Side-chain substitutions in a nanobody directed at a BppU N-terminal domain-containing protein

The target was a BppU N-terminal domain-containing protein from a Gammaproteobacteria bacterium.

Target sequence: MASCAEEIHVGDIGTVFRIALTDCDVAVDLTGATTLEIIFLKPDATSVTKTATLFGVATDGVIQYSTIADDLDTAGIWKMQAKITLPTGTWSSDVEKFRVYTNLV

Starting nanobody, numbered sequentially: QVQLQESGGGLVQAGGSLRLSCAASRSLSRFLSMNWYRQPPGMQRELVATILSNGATNYADSVKGRFTISRDRARNTVYLQMNSLKPEDTGVYYCNAISKIATPPGGGEYWGQGTQVTVSS

The predicted pose of the binder on its target:
């Protein structure tokens, strides 16, 4: 199939990352969360933590982050993981991987 | 680009069952959610069922207990099992997918072309 604009390149702005949190195949209710974060691990092993927002309603257990200038600064395989603080404790999602491609210039 | 193709629609008698399929051209693992919408004749399109990447499901009140959304990751396909069908379930059913990662412009939302479901009394 033809490639679409879903490939991520260094320097892209406005790329949205969404993570659904689950506890044994049940969505984590994010109502009352004090922090919503996505941790990005770069190919060079540098980590960056970004403040995320809800996607949809809190009971769906989904957070998202839209990139700004200089966020996607390294080509290669990245990892991301959600980290949530609730009154009941801190929760982390499974790790997801994605690739960022180089540009010609 | 993600392509979504619905199938399984048709004419069915009230009380009957149908199973709709939505085949995706990409791995389901790239999607945050897969959704079924329907558009009754002369009405606005409405959300019917959702399955999230984490396995959570949600249904419109009008279909709870009668419809079940499920998926087959190996076949990149999402299903809508529709039981105890009623004439008011008549409409065009659309498959919809939201990507986990979306680049501008599109926002990572994809639609199929729809499949007609007609429930006769």
């Amino acid at each position: 199939m033809a490639s679409c604009a879903e490939e991520i390149h260094v320097g892209d702005i406005g790329t949205v990352f969404r993570i659904a949190l689950t506890d044994c195949d049940v969505a984590v209710d994010l109502t009352g969360a004090t922090t919503l974060e996505i941790i990005f691990l770069k190919p060079d092993a540098t980590s960056v933590t970004k403040t995320a927002t809800l996607f949809g309603v809190a009971t769906d257990g989904v957070i998202q982050y839209s990139t700004i200038a200089d966020d996607l600064d390294t080509a290669g395989i990245w990892k991301m993981q959600a980290k949530i603080t609730l009154p009941t404790g801190t929760w982390s999602s499974d790790v997801e991987k994605f690739r960022v491609y180089t540009n010609l210039v | 680009q993600v392509q979504l193709q619905e199938s399984g629609g048709g004419l069915v008698q009230a009380g009957g069952s149908l199973r709709l399929s939505c085949a995706a051209s990409r791995s389901l693992s790239r999607f945050l959610s897969m959704n079924w919408y329907r558009q009754p004749p002369g009405m606005q399109r409405e959300l019917v069922a959702t399955i999230l990447s984490n396995g959570a499901t949600n249904y419109a009140d009008s279909v709870k207990g009668r419809f079940t959304i499920s998926r087959d990751r190996a076949r990149n396909t999402v299903y809508l099992q529709m039981n105890s069908l009623k004439p008011e379930d008549t409409g065009v059913y659309y498959c919809n997918a939201i990507s986990k990662i979306a680049t501008p412009p599109g926002g990572g939302e994809y639609w199929g072309q729809g499949t007609q479901v007609t429930v006769s009394s």

All structures and binding effects described here came from computation, not measurement.

The first variant changed threonine 103 to glutamine in the nanobody's CDR3, where the threonine had rested against target Thr15. With glutamine in place, predicted affinity was higher. The new residue lay against target Glu6, Ile8 and Thr15 and hydrogen-bonded to Asp12, Thr15 and the backbone of Glu7. Its longer reach and amide tip, which can both donate and accept hydrogen bonds, probably suited this polar patch. The variant became the parent sequence.

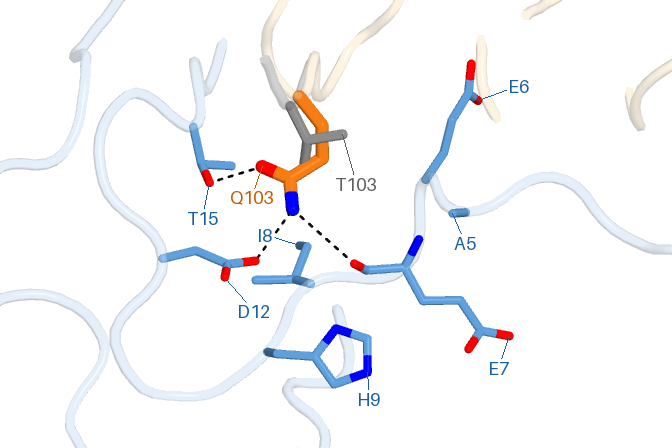
Threonine 103 to glutamine near target Glu6, Glu7, Ile8, Asp12 and Thr15, with the old side chain gray, the new one orange and target residues blue. Here and below, any dashes link polar atoms that lie close in one sampled model; the text follows the consensus of the predictions, so the two can differ.

The next variant combined leucine 52 to isoleucine in CDR2 with isoleucine 101 to tyrosine in CDR3. Leu52 had only grazed target Thr22, whereas Ile101 had nestled among target Ile8, Phe17, Met80 and Phe98. Modelled engagement of the target waned sharply, and no reliable bound arrangement emerged. A bulky, hydroxyl-bearing ring may have fitted that hydrophobic cluster poorly, although the substitutions were not separated here.

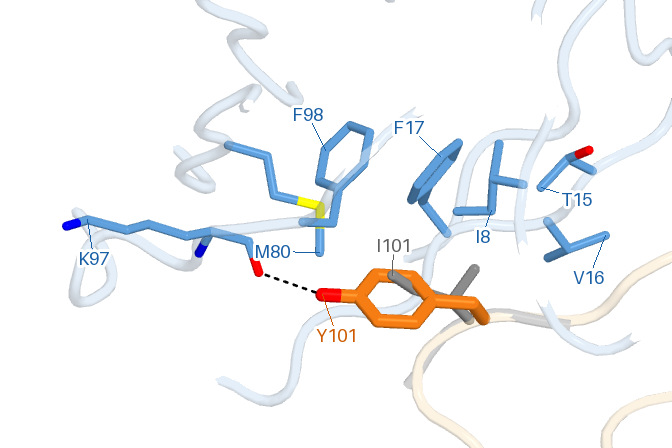
Isoleucine 101 to tyrosine among target Ile8, Phe17, Met80 and Phe98.

Lysine 100 to tyrosine was then paired with glutamine 103 to arginine. Lys100 had made backbone hydrogen bonding with target Arg18 and a salt bridge with Glu96, while Gln103 had bonded to target Glu7, Asp12 and Thr15. Predicted affinity declined, and the nanobody could not be placed with confidence. Tyrosine lacks lysine's charge and arginine cannot accept hydrogen bonds as an amide does, so either could have been responsible.

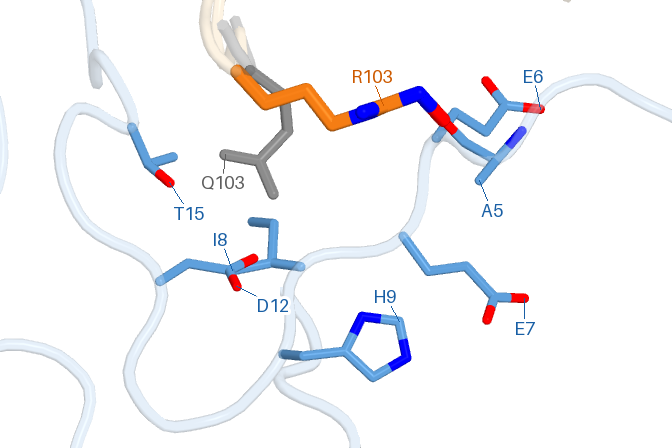
Glutamine 103 to arginine near target Glu6, Glu7, Asp12 and Thr15.

Isoleucine 101 to valine shortened the nanobody side chain lodged among target Ile8, Phe17, Met80 and Phe98. The computed verdict was that binding worsened. The bound geometry again became uncertain. Valine is hydrophobic but one carbon smaller, which suggested that the site needed to be filled closely.

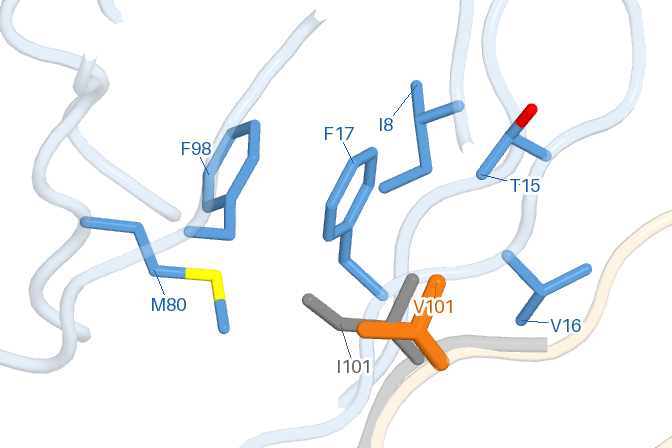
Isoleucine 101 to valine among target Ile8, Phe17, Met80 and Phe98.

Leucine 52 to isoleucine was next combined with serine 99 to leucine in CDR3. Leu52 had brushed target Thr22, and Ser99 had hydrogen-bonded through its backbone to target Arg18. The pair was predicted to strengthen binding. Ile52 met target Asp60, Leu99 kept the backbone bond, and nanobody Leu32 reached target Phe55, while contacts with target Thr22 and Asp25 were lost elsewhere. These shifts did not clearly explain the gain. Both substitutions entered the parent sequence.

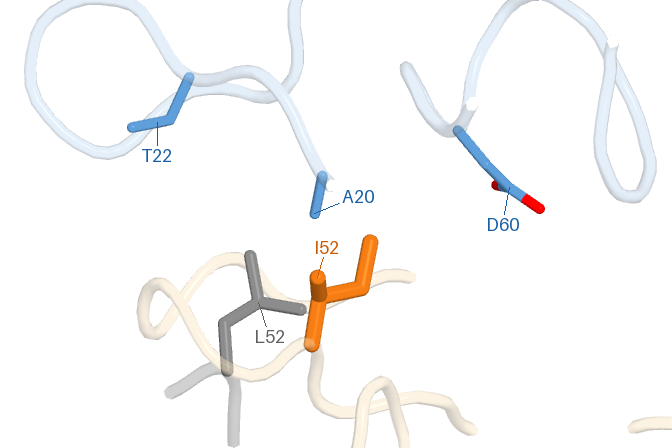
Leucine 52 to isoleucine near target Ala20, Thr22 and Asp60.

Another variant changed asparagine 54 to serine in CDR2 and alanine 102 to serine in CDR3. Asn54 had leaned on target Ala20, and Ala102 had paired backbone to backbone with target Val16. Once both serines were present, expected affinity was higher. Ser54 only skimmed target Asp25, but Ser102 kept the pairing and added a hydrogen bond to target Arg18. Elsewhere, nanobody Arg30 formed a salt bridge with target Glu7, and Leu32 lost its contact with target Phe55. The hydroxyl at 102 plausibly helped, though its effect was not isolated. Both substitutions were carried forward.

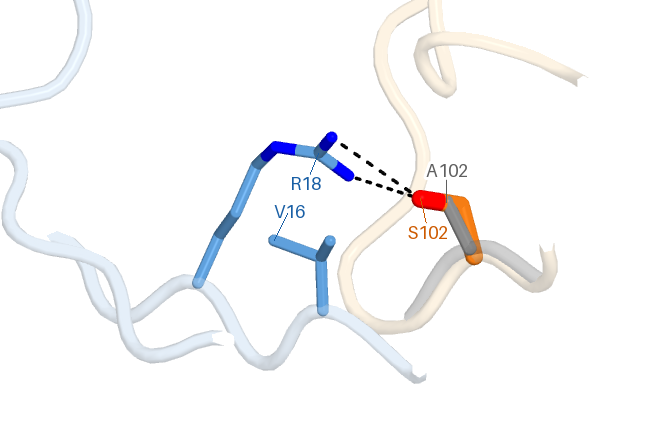
Alanine 102 to serine beside target Val16 and Arg18.

Leucine 32 to asparagine in CDR1 was tested with leucine 99 to threonine. Leu32 had covered target Arg18, Ile19, Ala20 and Val62, and Leu99 had bonded to Arg18 through its backbone. Computed engagement fell steeply. Asn32 touched target Arg18, Phe55 and Val62 but left Ile19 and Ala20, while Thr99 retained the backbone bond. A polar amide on this largely nonpolar surface was a likely cost, though the loss of Leu99 may also have mattered.

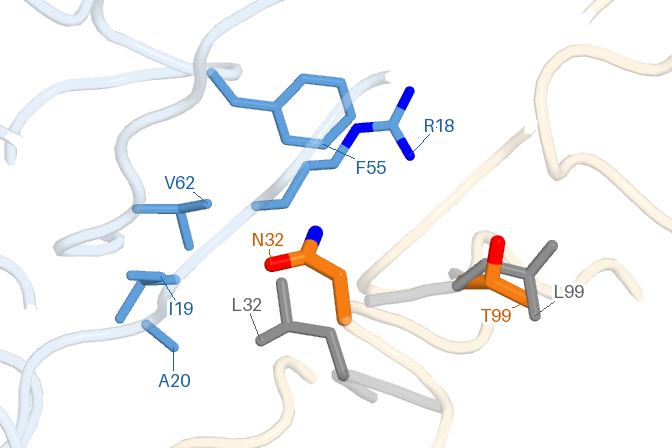
Leucine 32 to asparagine and leucine 99 to threonine near target Arg18, Ile19, Ala20, Phe55 and Val62.

Leucine 32 to proline came with glycine 107 to serine in CDR3. The leucine had occupied the target patch from Arg18 to Val62, and the glycine backbone had hydrogen-bonded to Arg18. Predicted affinity declined greatly. Pro32 reached only target Arg18, and Ser107 made no lasting contact. Proline probably covered too little of the patch, and serine may have disfavored a backbone shape open to glycine.

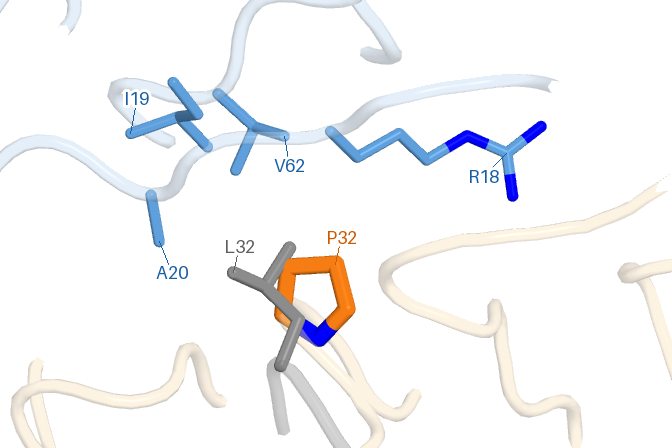
Leucine 32 to proline near target Arg18, Ile19, Ala20 and Val62.

Serine 102 to threonine was joined by proline 104 to glutamine, also in CDR3. Ser102 had bonded to target Val16 and Arg18, and Pro104 had sat against target Gly14. Binding, as modelled, worsened. Thr102 kept the backbone pairing but lost the Arg18 bond, Gln104 merely brushed target Cys4, and nanobody Gln103 released target Glu7. Added branching or the missing proline ring could have unsettled the loop.

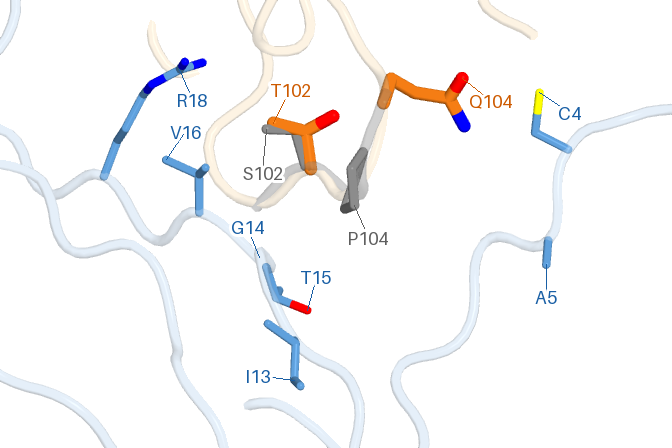
Serine 102 to threonine and proline 104 to glutamine near target Cys4, Gly14, Val16 and Arg18.

Lysine 100 to glutamate reversed the charge of the nanobody residue that had paired with the backbone of target Arg18 and formed a salt bridge with Glu96. The substitution was predicted to weaken binding. The backbone pairing survived, but the new carboxylate lay close to target Glu96, so attraction had probably given way to repulsion.

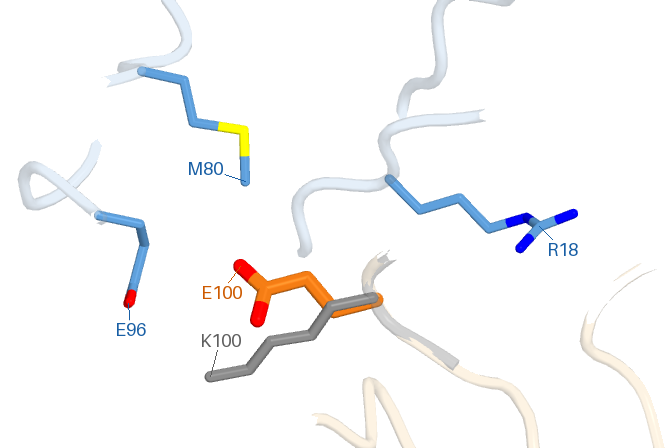
Lysine 100 to glutamate near target Arg18, Met80 and Glu96.

Isoleucine 52 to leucine restored the original residue at a position that, in the parent sequence, only grazed target Thr22. With leucine back, predicted affinity was essentially unchanged. Leu52 made the same faint contact, and the parent kept Ile52. This tolerance pointed to Leu99 as the likelier source of their earlier joint gain, and to Tyr101 as the likelier cause of the steep loss in its pair.

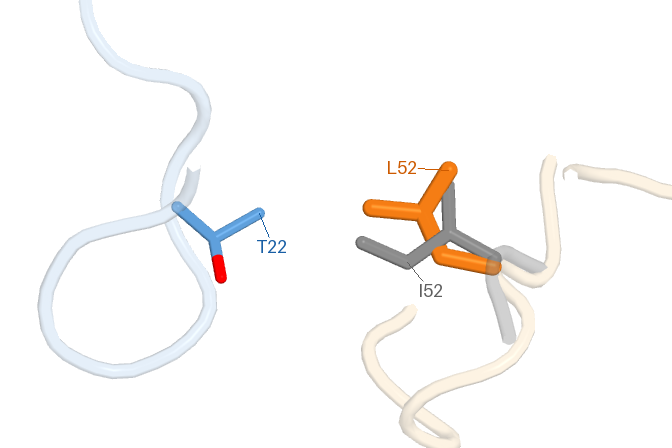
Isoleucine 52 to leucine beside target Thr22.

Serine 102 to proline was combined with glutamine 103 to alanine. Together the old residues had hydrogen-bonded to target Glu7, Asp12, Thr15, Val16 and Arg18. Modelled engagement waned severely, leaving no dependable picture of the complex. Proline has no backbone NH to offer a neighboring strand and alanine has no polar tip, so both may have contributed.

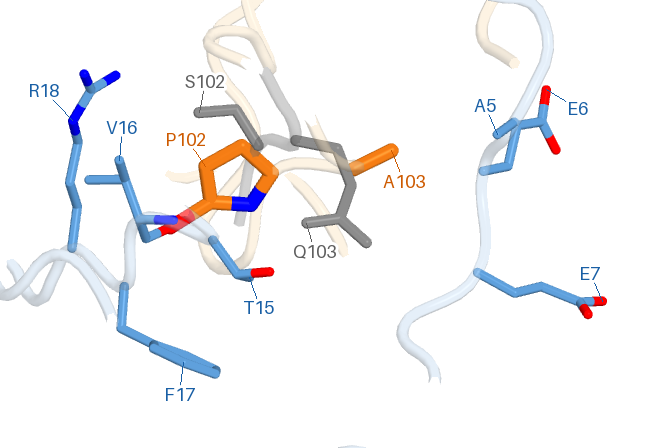
Serine 102 to proline and glutamine 103 to alanine near target Glu7, Thr15, Val16 and Arg18.

Leucine 32 to glycine was made together with isoleucine 52 to leucine. Leu32 had spanned target Arg18, Ile19, Ala20 and Val62, while Ile52 had scarcely met target Thr22. Expected affinity dropped far below that of the parent sequence. Gly32 held no stable contact, and Leu52 lay against target Asp60. Because the substitution at 52 had been neutral alone, the loss most likely came from stripping away the side chain at 32.

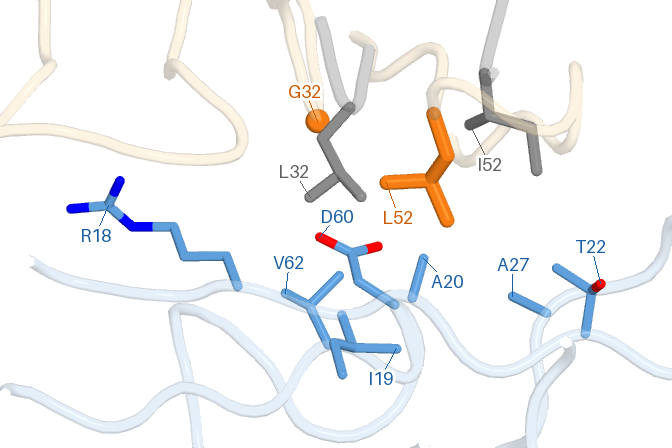
Leucine 32 to glycine and isoleucine 52 to leucine near target Arg18, Ile19, Ala20, Thr22, Asp60 and Val62.

Leucine 32 to isoleucine moved the branch point of the side chain lying on target Arg18, Ile19, Ala20 and Val62. By the computed verdict, binding improved. Ile32 kept those contacts and added target Phe55. Nanobody Ile52 and Asn58 also engaged target Asp60, and Arg30 shifted from target Glu7 to Glu6. The same hydrophobic bulk in a different shape apparently fitted the patch more fully. This variant became the parent sequence.

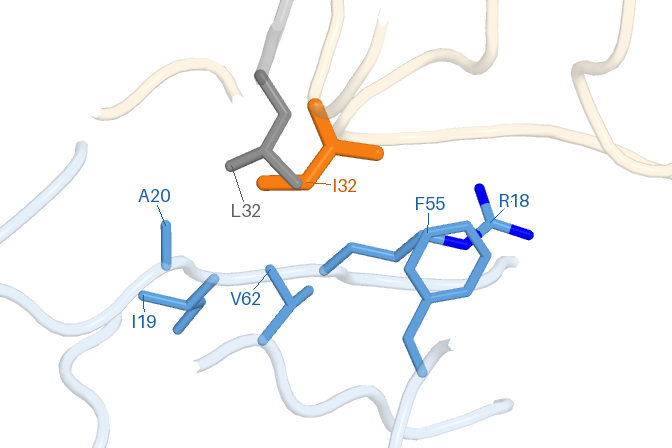
Leucine 32 to isoleucine against target Arg18, Ile19, Ala20, Phe55 and Val62.

Serine 33 to arginine enlarged a CDR1 residue that had lightly touched target Phe55. The substitution was predicted to reduce affinity. Arg33 lay against Phe55 and formed a salt bridge with target Asp60, but nanobody Ile32 lost its own contact with Phe55. The new ion pair may not have repaid the disturbance to its neighbor.

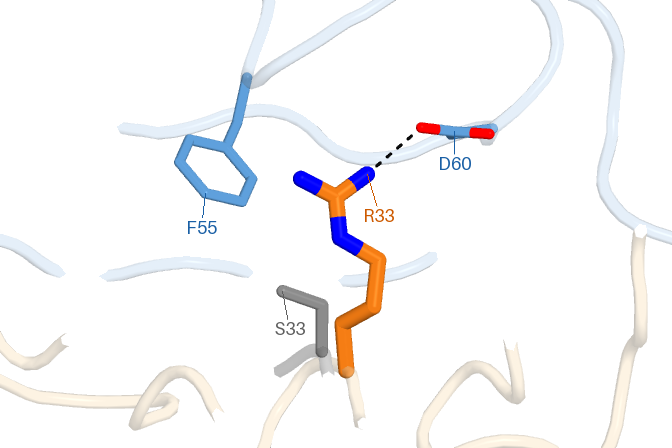
Serine 33 to arginine near target Phe55 and Asp60.

Proline 104 to valine replaced the nanobody ring that had rested on target Gly14. With valine there, predicted affinity was lower. Val104 only skimmed target Gly14 and Val16, and the hydrogen bonds from nanobody Ser102 to target Arg18 and from Gln103 to target Thr15 disappeared. Proline's rigidity had probably kept these neighbors aligned, consistent with the loss of similar bonds in the variant carrying Gln104.

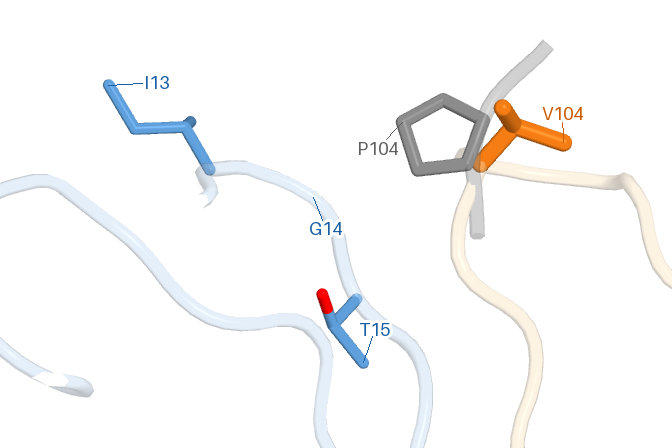
Proline 104 to valine near target Ile13, Gly14 and Thr15.

Arginine 30 to serine removed a CDR1 side chain that had formed a salt bridge with target Glu6. Modelled engagement persisted much as before. Ser30 made no consistent contact, so the ion pair, which had come and gone among earlier variants, seemed to contribute little. The parent sequence kept Arg30.

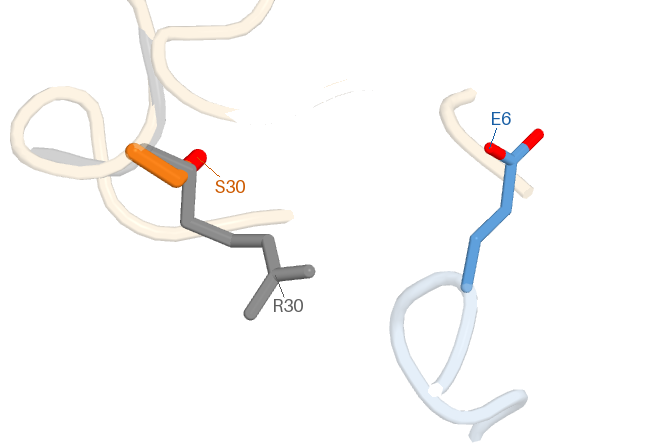
Arginine 30 to serine near target Glu6.

Asparagine 58 to glutamate altered a CDR2 residue that had hydrogen-bonded to target Asp60. Predicted affinity held about steady. Glu58 bonded to target Thr59 but lay against the similarly charged Asp60, and nanobody Arg30 lost its salt bridge to target Glu6. The gains and costs may have cancelled, and Asn58 was retained.

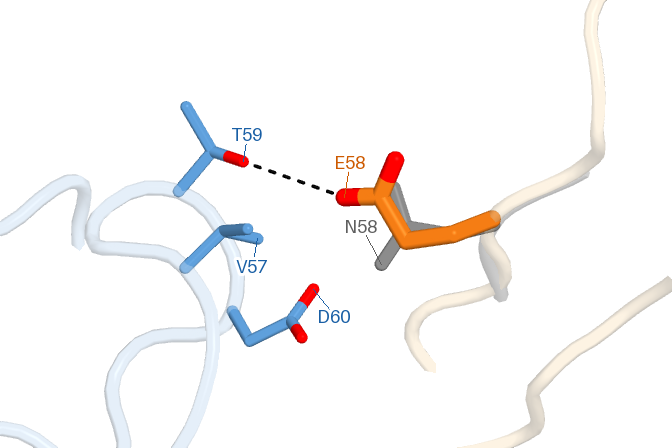
Asparagine 58 to glutamate near target Val57, Thr59 and Asp60.

The best design overall was the variant that introduced Ile32, which also carried Ile52, Ser54, Leu99, Ser102 and Gln103. Its interface was modelled with confidence, and it was predicted to bind far better than the starting nanobody.

Final sequence: QVQLQESGGGLVQAGGSLRLSCAASRSLSRFISMNWYRQPPGMQRELVATIISSGATNYADSVKGRFTISRDRARNTVYLQMNSLKPEDTGVYYCNAILKISQPPGGGEYWGQGTQVTVSS

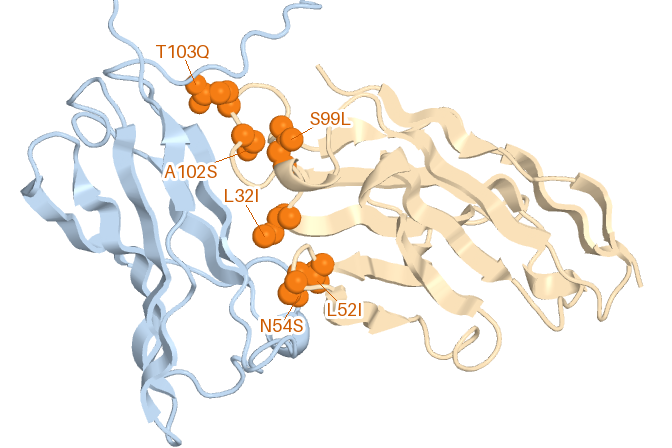
The whole final complex, with the target pale blue, the nanobody pale orange and side chains that differ from the start shown as orange spheres.

The predictions favored a binder whose CDR3 backbone ran along target Val16 and Arg18, supported by closely fitted hydrophobic side chains. Isoleucine was preferred at binder position 101, among target Ile8, Phe17, Met80 and Phe98, and at position 32, across target Arg18, Ile19, Ala20, Phe55 and Val62. Glutamine at 103 supplied hydrogen bonds to target Glu7, Asp12 and Thr15, and proline at 104 appeared to hold the loop in place. Lysine was favored over glutamate at 100, near target Glu96, although their salt bridge was absent from the final model. Ser54, Leu99 and Ser102 were supported only through paired substitutions, while positions 30, 52 and 58 tolerated the alternatives tried.

The predictions disfavored shrinking either isoleucine site, a negative charge at 100, arginine at 33 and loss of the proline at 104. Less certainly, they argued against a polar residue at 32, an aromatic ring at 101 and proline at 102. Close hydrophobic fit and an intact run of CDR3 hydrogen bonds appeared to count for more than salt bridges from CDR1.